Nanobody substitutions against a DUF91 domain-containing protein

Target, a DUF91 domain-containing protein: MMCEEMGFNAVKELSTIDGARIDLAILRENEKILAIEFENSYKWIKQRVLYNAIKVHRDGFSRLWIVYPFNNKPLRNSWVGSFIEELGVEVEVVHPKEVEEKVRNFLASLVGYDSKL

Starting nanobody, numbered sequentially along the chain: QVQLVESGGGLVQAGDSLTLSCAASGRTSDLFRMGWFRQHPGKEREFVASISLNTGRTYYADSVKGRFTISRDDVKNMVYLQMNSLKPEDTAVYYCAATDAFIGPRNADYYDYWGQGTQVTVSS

In silico complex, binder last:
Amino acid sequence: MMCEEMGFNAVKELSTIDGARIDLAILRENEKILAIEFENSYKWIKQRVLYNAIKVHRDGFSRLWIVYPFNNKPLRNSWVGSFIEELGVEVEVVHPKEVEEKVRNFLASLVGYDSKL
Amino acid sequence: QVQLVESGGGLVQAGDSLTLSCAASGRTSDLFRMGWFRQHPGKEREFVASISLNTGRTYYADSVKGRFTISRDDVKNMVYLQMNSLKPEDTAVYYCAATDAFIGPRNADYYDYWGQGTQVTVSS
Repeated sequence: MMCEEMGFNAVKELSTIDGARIDLAILRENEKILAIEFENSYKWIKQRVLYNAIKVHRDGFSRLWIVYPFNNKPLRNSWVGSFIEELGVEVEVVHPKEVEEKVRNFLASLVGYDSKL
Repeated sequence: QVQLVESGGGLVQAGDSLTLSCAASGRTSDLFRMGWFRQHPGKEREFVASISLNTGRTYYADSVKGRFTISRDDVKNMVYLQMNSLKPEDTAVYYCAATDAFIGPRNADYYDYWGQGTQVTVSS
């Protein structure tokens, strides 16, 4: 990834303080920028998204991207969503083919936004 | 199904304020989020703001943060967009949108219901 040229660090399988692992984490020094989890199965996807949101929240992330190759919108239901929003975690679903471009664009927007503050 | 009706658009001058309203009707009990998108002439729709109907959490595009405020009427499925300090670049057709999805608060692909749009024109 080109993350390091913009001042970001990508860490695979980041160990959390409570012993879990995050598939991919984007950091800026000690700032927790983005957690990325890969889900290749549609089974139990709602439960897996909830688990991942709790996991990344406990390690200080507020943004979670689920890399998920299925195109339908299985993630509908108010009770899981309400818990996730109350944690303060914003969840996005990203197709595997789009993840690199979307990460690049997101990180570039953060650099531009910070320079304007 | 869900029907969305926007109102409040119009012609204003730069620096003015305007409030857009969106009324949702039909099978609204399963909705999780409502929001506003806009389409500039010749361009794709872009995200403006959204609000969770369950938690009240809000999301804003960077281009409108600090100038626009999204809010909801807890008694009804009404959502408002207060637009302050309007600029000519805010000129667009504004669409109300709704979804029962709990992911992608800024992503138009997750919004299933759309209004017909209301024109906002900001003259210099």

All structures and binding effects described here are computed predictions, not experimental measurements.

1. Y59K, in CDR2, makes a poorer predicted binder. The nanobody's Tyr59 hydrogen-bonds to target Glu85 and lies against Glu90. Lysine forms a salt bridge with Glu90 but gives up the bond to Glu85, apparently an unfavorable trade, although contacts also shift elsewhere. The starting design remains the parent sequence.

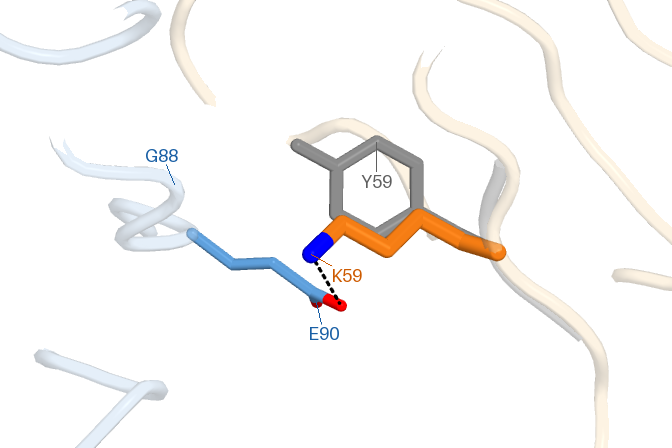
Y59K near target Gly88 and Glu90, with the old binder laid onto the new pose, the old side chain gray, the new one orange and target residues blue. Each close-up shows one of several predicted models, with close polar atoms joined by dashes; only those that persist from model to model count as bonds in the text.

2. With D100L and Y110L together in CDR3, computed binding goes up. Leu100 gives up aspartate's salt bridge to target Arg76, but still rests against that residue and adds a backbone hydrogen bond with Asn77. Tyr110 only grazed the target, whereas Leu110 meets its Asn72 and Val93 and bonds to Arg76 through the backbone. The loop may sit more snugly, though neither substitution can be credited alone. This mutant becomes the parent sequence.

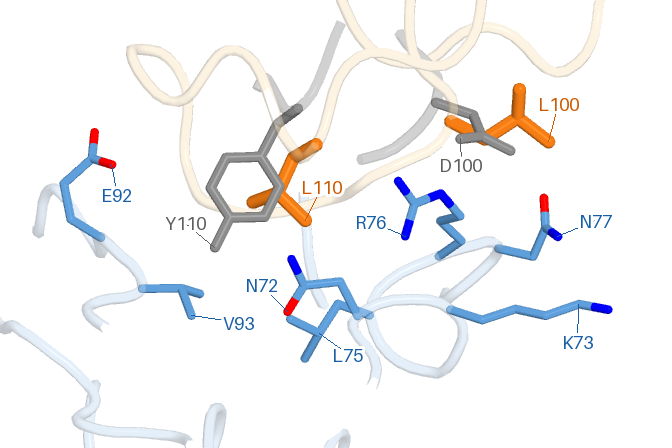
D100L and Y110L with target Asn72, Arg76, Asn77 and Val93.

3. The CDR3 mutant G104K is predicted to bind far worse and is discarded. In the parent sequence, Gly104 makes a backbone hydrogen bond with Val91 in a target strand. With lysine, no reliable complex emerges. Such a close approach between main chains may leave no room for a side chain.

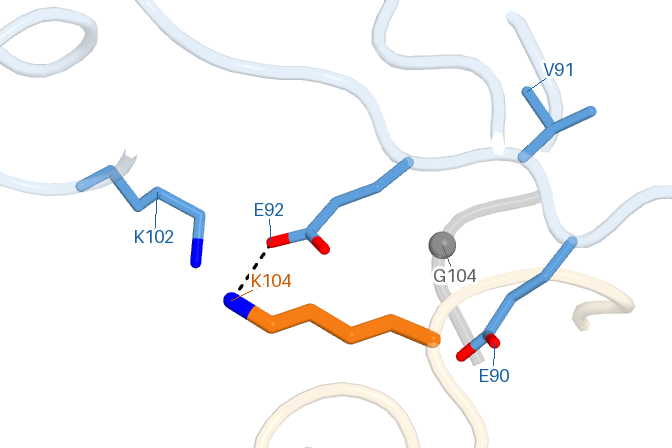
G104K beside target Glu90, Val91 and Glu92.

4. F102V, also in CDR3, sends computed binding sharply down. The nanobody's Phe102 lies among target Lys46, Leu75, Arg76, Ser78, Val80, Gly81 and Ile84. Valine keeps the backbone bond to Leu75 but no longer reaches Lys46, Arg76, Val80 or Ile84. It is hydrophobic, yet probably too small to fill this largely nonpolar site, and phenylalanine stays.

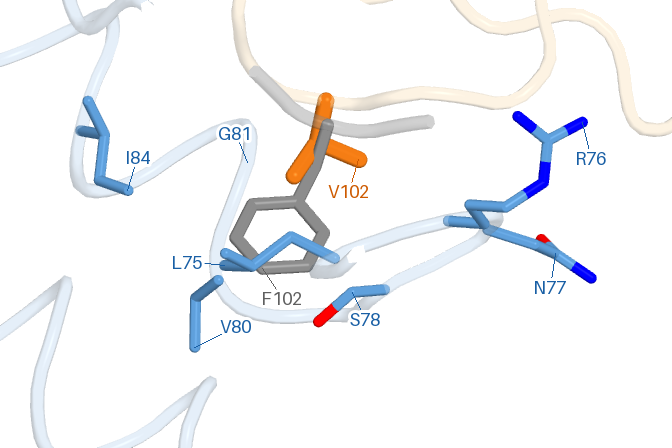
F102V among target Leu75, Val80, Gly81 and Ile84.

5. R106D yields a much poorer predicted binder. Arg106 in CDR3 forms a salt bridge with target Glu90 and also contacts Glu92. Aspartate removes that bridge and would bring negative charge toward both glutamates, a likely reason the mutant cannot be placed with confidence. The parent sequence is unchanged.

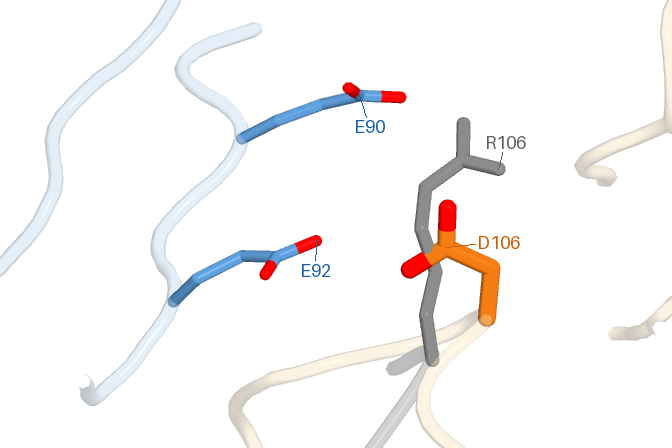
R106D with target Glu90 and Glu92.

6. Combining L100F and N107I in CDR3 gives a mutant predicted to bind far worse. In the parent sequence, Leu100 touches target Arg76 and Asn77, and Asn107 hydrogen-bonds to the backbone of target Val93. The mutant's binding mode is uncertain. The ring may crowd the target, or isoleucine's inability to make a side-chain hydrogen bond may matter, but the effects cannot be separated. Neither substitution is kept.

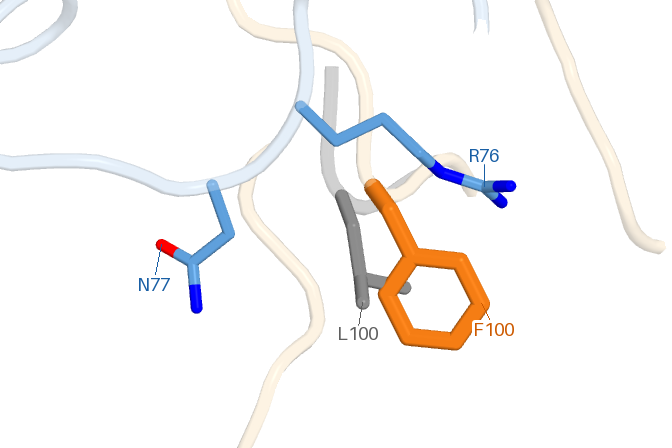
L100F next to target Arg76 and Asn77.

7. With F102H, computed binding goes down steeply. Histidine forms hydrogen bonds to target Ser82 and the backbone of Ser78, but loses phenylalanine's contacts with Leu75, Val80 and Ile84. The nanobody's Asn54 and Thr55 also lose their hold on target Ser82. As with valine, the likely problem is lost hydrophobic contact, which polar bonds do not seem to replace. Phe102 is retained.

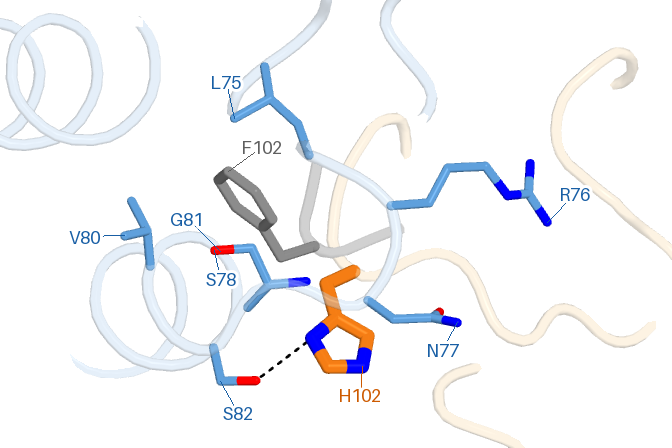
F102H with target Leu75, Ser78, Val80 and Ser82.

8. I103V, in CDR3, is a better predicted binder. Isoleucine contacts target Val49, Leu75, Val91 and Val93, and the shorter valine keeps all but Val49. Meanwhile, the nanobody's Asn107 regains a hydrogen bond to target Glu92, and its Leu110 loses contact with Val93. Trimming the side chain may let the loop settle more comfortably against the strand while still covering the hydrophobic patch. This is the new parent sequence.

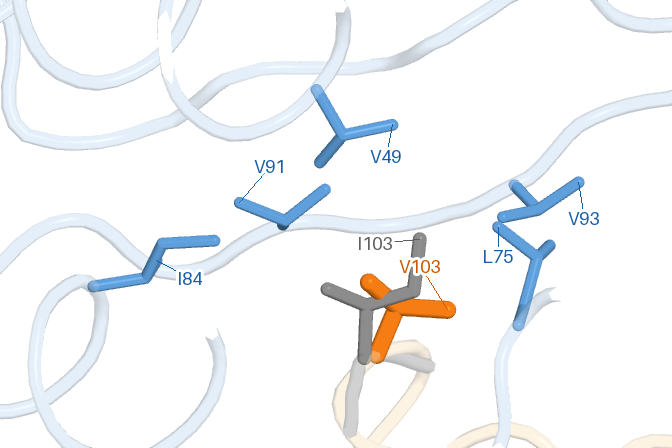
I103V with target Val49, Leu75, Val91 and Val93.

9. L110V leaves computed binding about the same. Leu110 lies against target Asn72 and makes a backbone bond to Arg76, while valine merely brushes Asn72. These contacts therefore seem to contribute little in this parent sequence, which keeps its leucine.

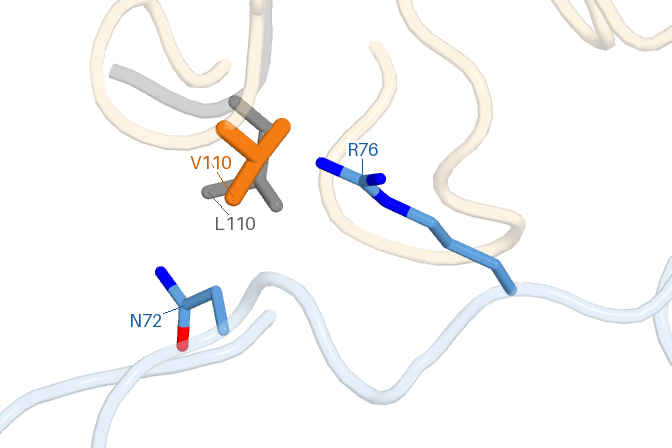
L110V near target Asn72 and Arg76.

10. G104K, now alongside Val103, is again predicted to bind far worse and is dropped. Glycine still pairs its backbone with target Val91, and the lysine mutant again has no dependable placement. Shortening the neighboring side chain does not appear to make room for it.

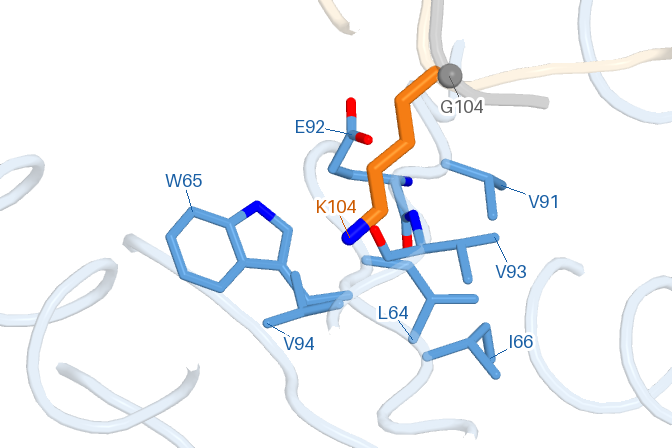
G104K near target Val91, Glu92 and Val93, with the mutant laid onto the earlier design's pose.

11. S52L, in CDR2, brings a large fall in computed binding. Ser52 hydrogen-bonds to Glu85 on a target helix, as do the nanobody's Thr55 and Tyr59, while its Arg33 adds a salt bridge. Leucine is bulkier and has no hydroxyl, so it probably disrupts this polar cluster. No trustworthy complex is predicted, and serine stays.

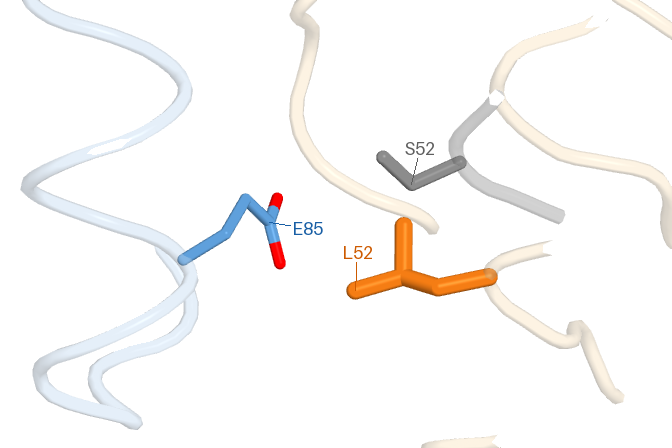
S52L facing target Glu85.

12. R106V is a far poorer predicted binder and is set aside. Arginine lies along target Glu90 and pairs with its charge, whereas the valine mutant has no well-defined binding mode. Valine is uncharged, so repulsion alone is unlikely to explain the earlier aspartate result. Arginine's reach and positive charge seem to matter in themselves.

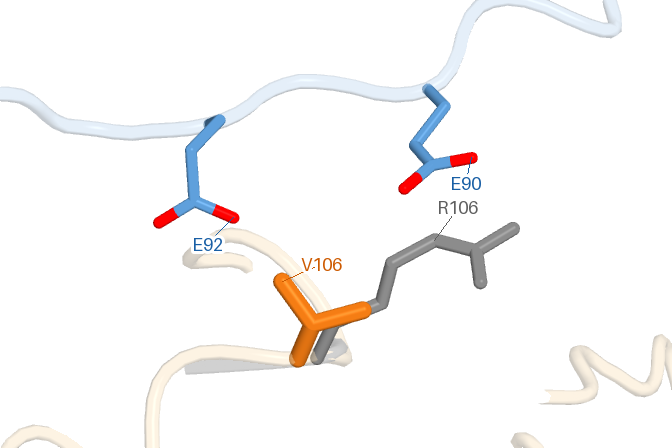
R106V near target Glu90 and Glu92, with the mutant laid onto the earlier design's pose.

13. The S52R mutant is predicted to bind much worse. In principle, arginine could replace serine's hydrogen bond to target Glu85 with a salt bridge, but no convincing complex results. Space around this glutamate is probably too tight for a long side chain, even one of complementary charge. The parent sequence stands.

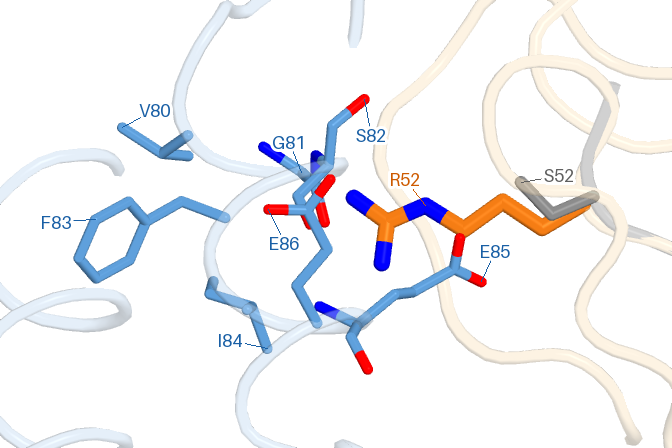
S52R beside target Gly81, Ser82 and Glu85, with the mutant laid onto the earlier design's pose.

14. For G104R, computed binding goes far down. Glycine's backbone partner, target Val91, sits between Glu90 and Glu92, yet arginine, like lysine, leaves the complex unresolved despite those nearby acids. The nanobody probably needs glycine's small size or backbone flexibility here, and Gly104 remains.

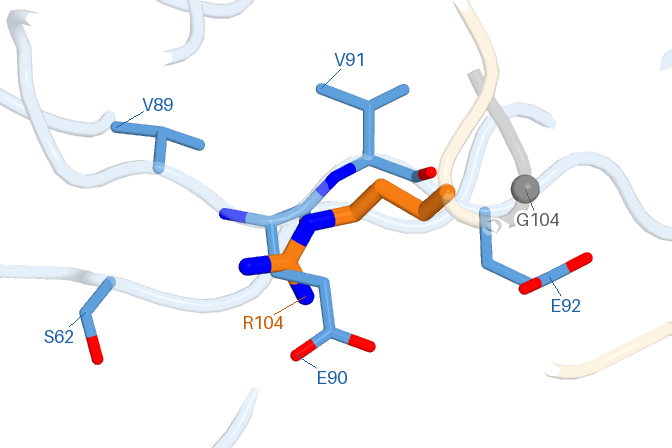
G104R near target Glu90, Val91 and Glu92, with the mutant laid onto the earlier design's pose.

15. L100S is predicted to bind about as well as the parent sequence. Serine loses leucine's contact with target Arg76 but preserves the backbone hydrogen bond with Asn77. This suggests that the main chain matters more at this position than a hydrophobic side chain does. With no gain, Leu100 is kept.

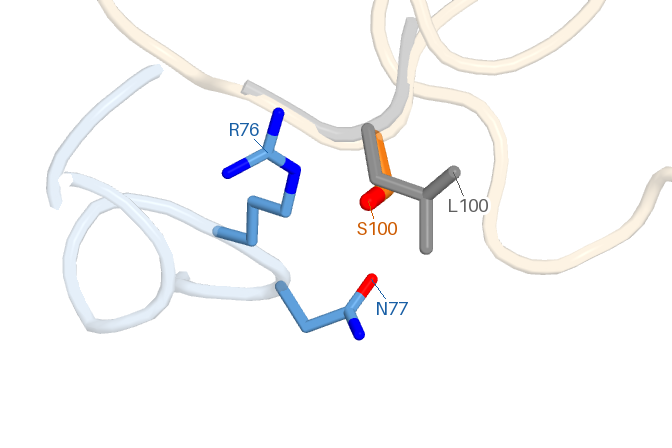
L100S with target Arg76 and Asn77.

16. S52N makes a much poorer predicted binder. Asparagine still hydrogen-bonds to target Glu85, but the nanobody's Thr55 loses both its bond to Glu85 and its contact with Ser82, and its Asn107 no longer bonds to Glu92. Together with the leucine and arginine results, this suggests that even modest extra bulk unsettles the site. Ser52 stays.

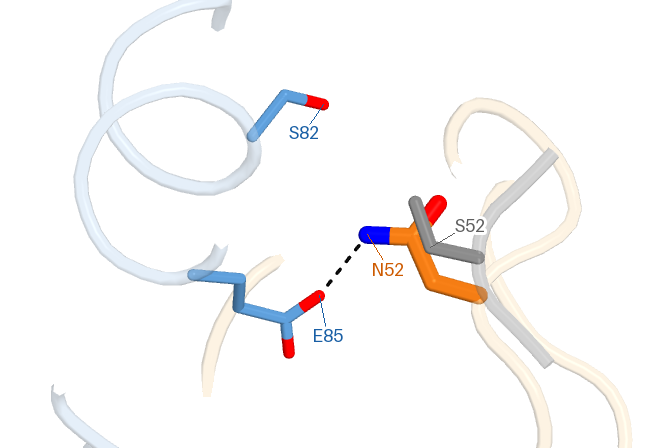
S52N with target Ser82 and Glu85.

17. With A101L in CDR3, computed binding goes up. Alanine touches only target Arg76, whereas leucine also reaches Asn72 and Leu75. In CDR1, Asp30 and Leu31 gain backbone bonds to target Asn77, and Phe32 now touches it too. The nanobody's Leu110 loses contact with Asn72, and its Asp112 loses a salt bridge to Arg76. Fuller coverage of this target loop seems to outweigh those losses, and the substitution is kept.

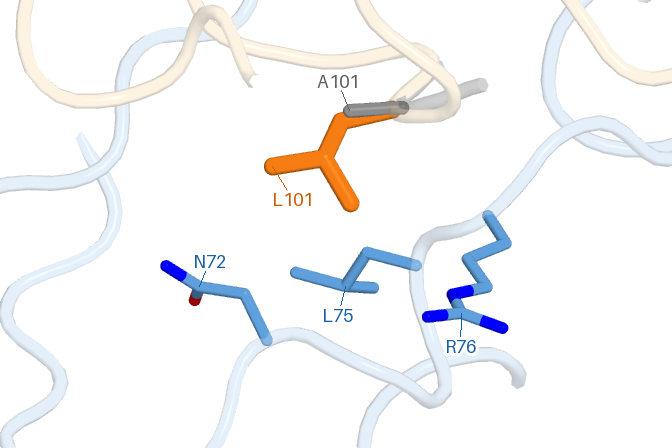
A101L with target Asn72, Leu75 and Arg76.

The best design carries D100L, A101L, I103V and Y110L, all in CDR3. It has a confidently modelled interface and is predicted to bind far better than the starting nanobody.

Final sequence: QVQLVESGGGLVQAGDSLTLSCAASGRTSDLFRMGWFRQHPGKEREFVASISLNTGRTYYADSVKGRFTISRDDVKNMVYLQMNSLKPEDTAVYYCAATLLFVGPRNADLYDYWGQGTQVTVSS

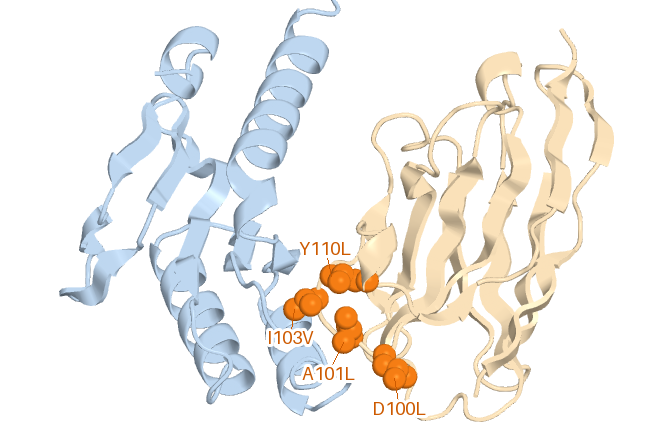
The whole final complex, with the target pale blue, the nanobody pale orange and side chains that differ from the start shown as orange spheres.

Against this target, the predictions favor a CDR3 that covers the hydrophobic surface around target Leu75. That means a large nonpolar ring at nanobody position 102, rather than valine or histidine, flanked by leucine at 101 and a compact valine at 103. Along the target's strand, they favor Gly104 for backbone pairing with Val91 and Arg106 for the salt bridge to Glu90. Around target Glu85, they favor a small Ser52 within the polar cluster it forms with Arg33, Thr55 and Tyr59.

Nanobody positions 100 and 110 look more forgiving, accepting serine and valine respectively. The changes to avoid are extra bulk at 52, long basic side chains at 104, loss of the positive charge at 106, lysine at 59, and the pairing of Phe100 with Ile107. Although the target presents several glutamates, none of the added lysines or arginines improves predicted binding, and the gains come from adjusting how nonpolar side chains fit.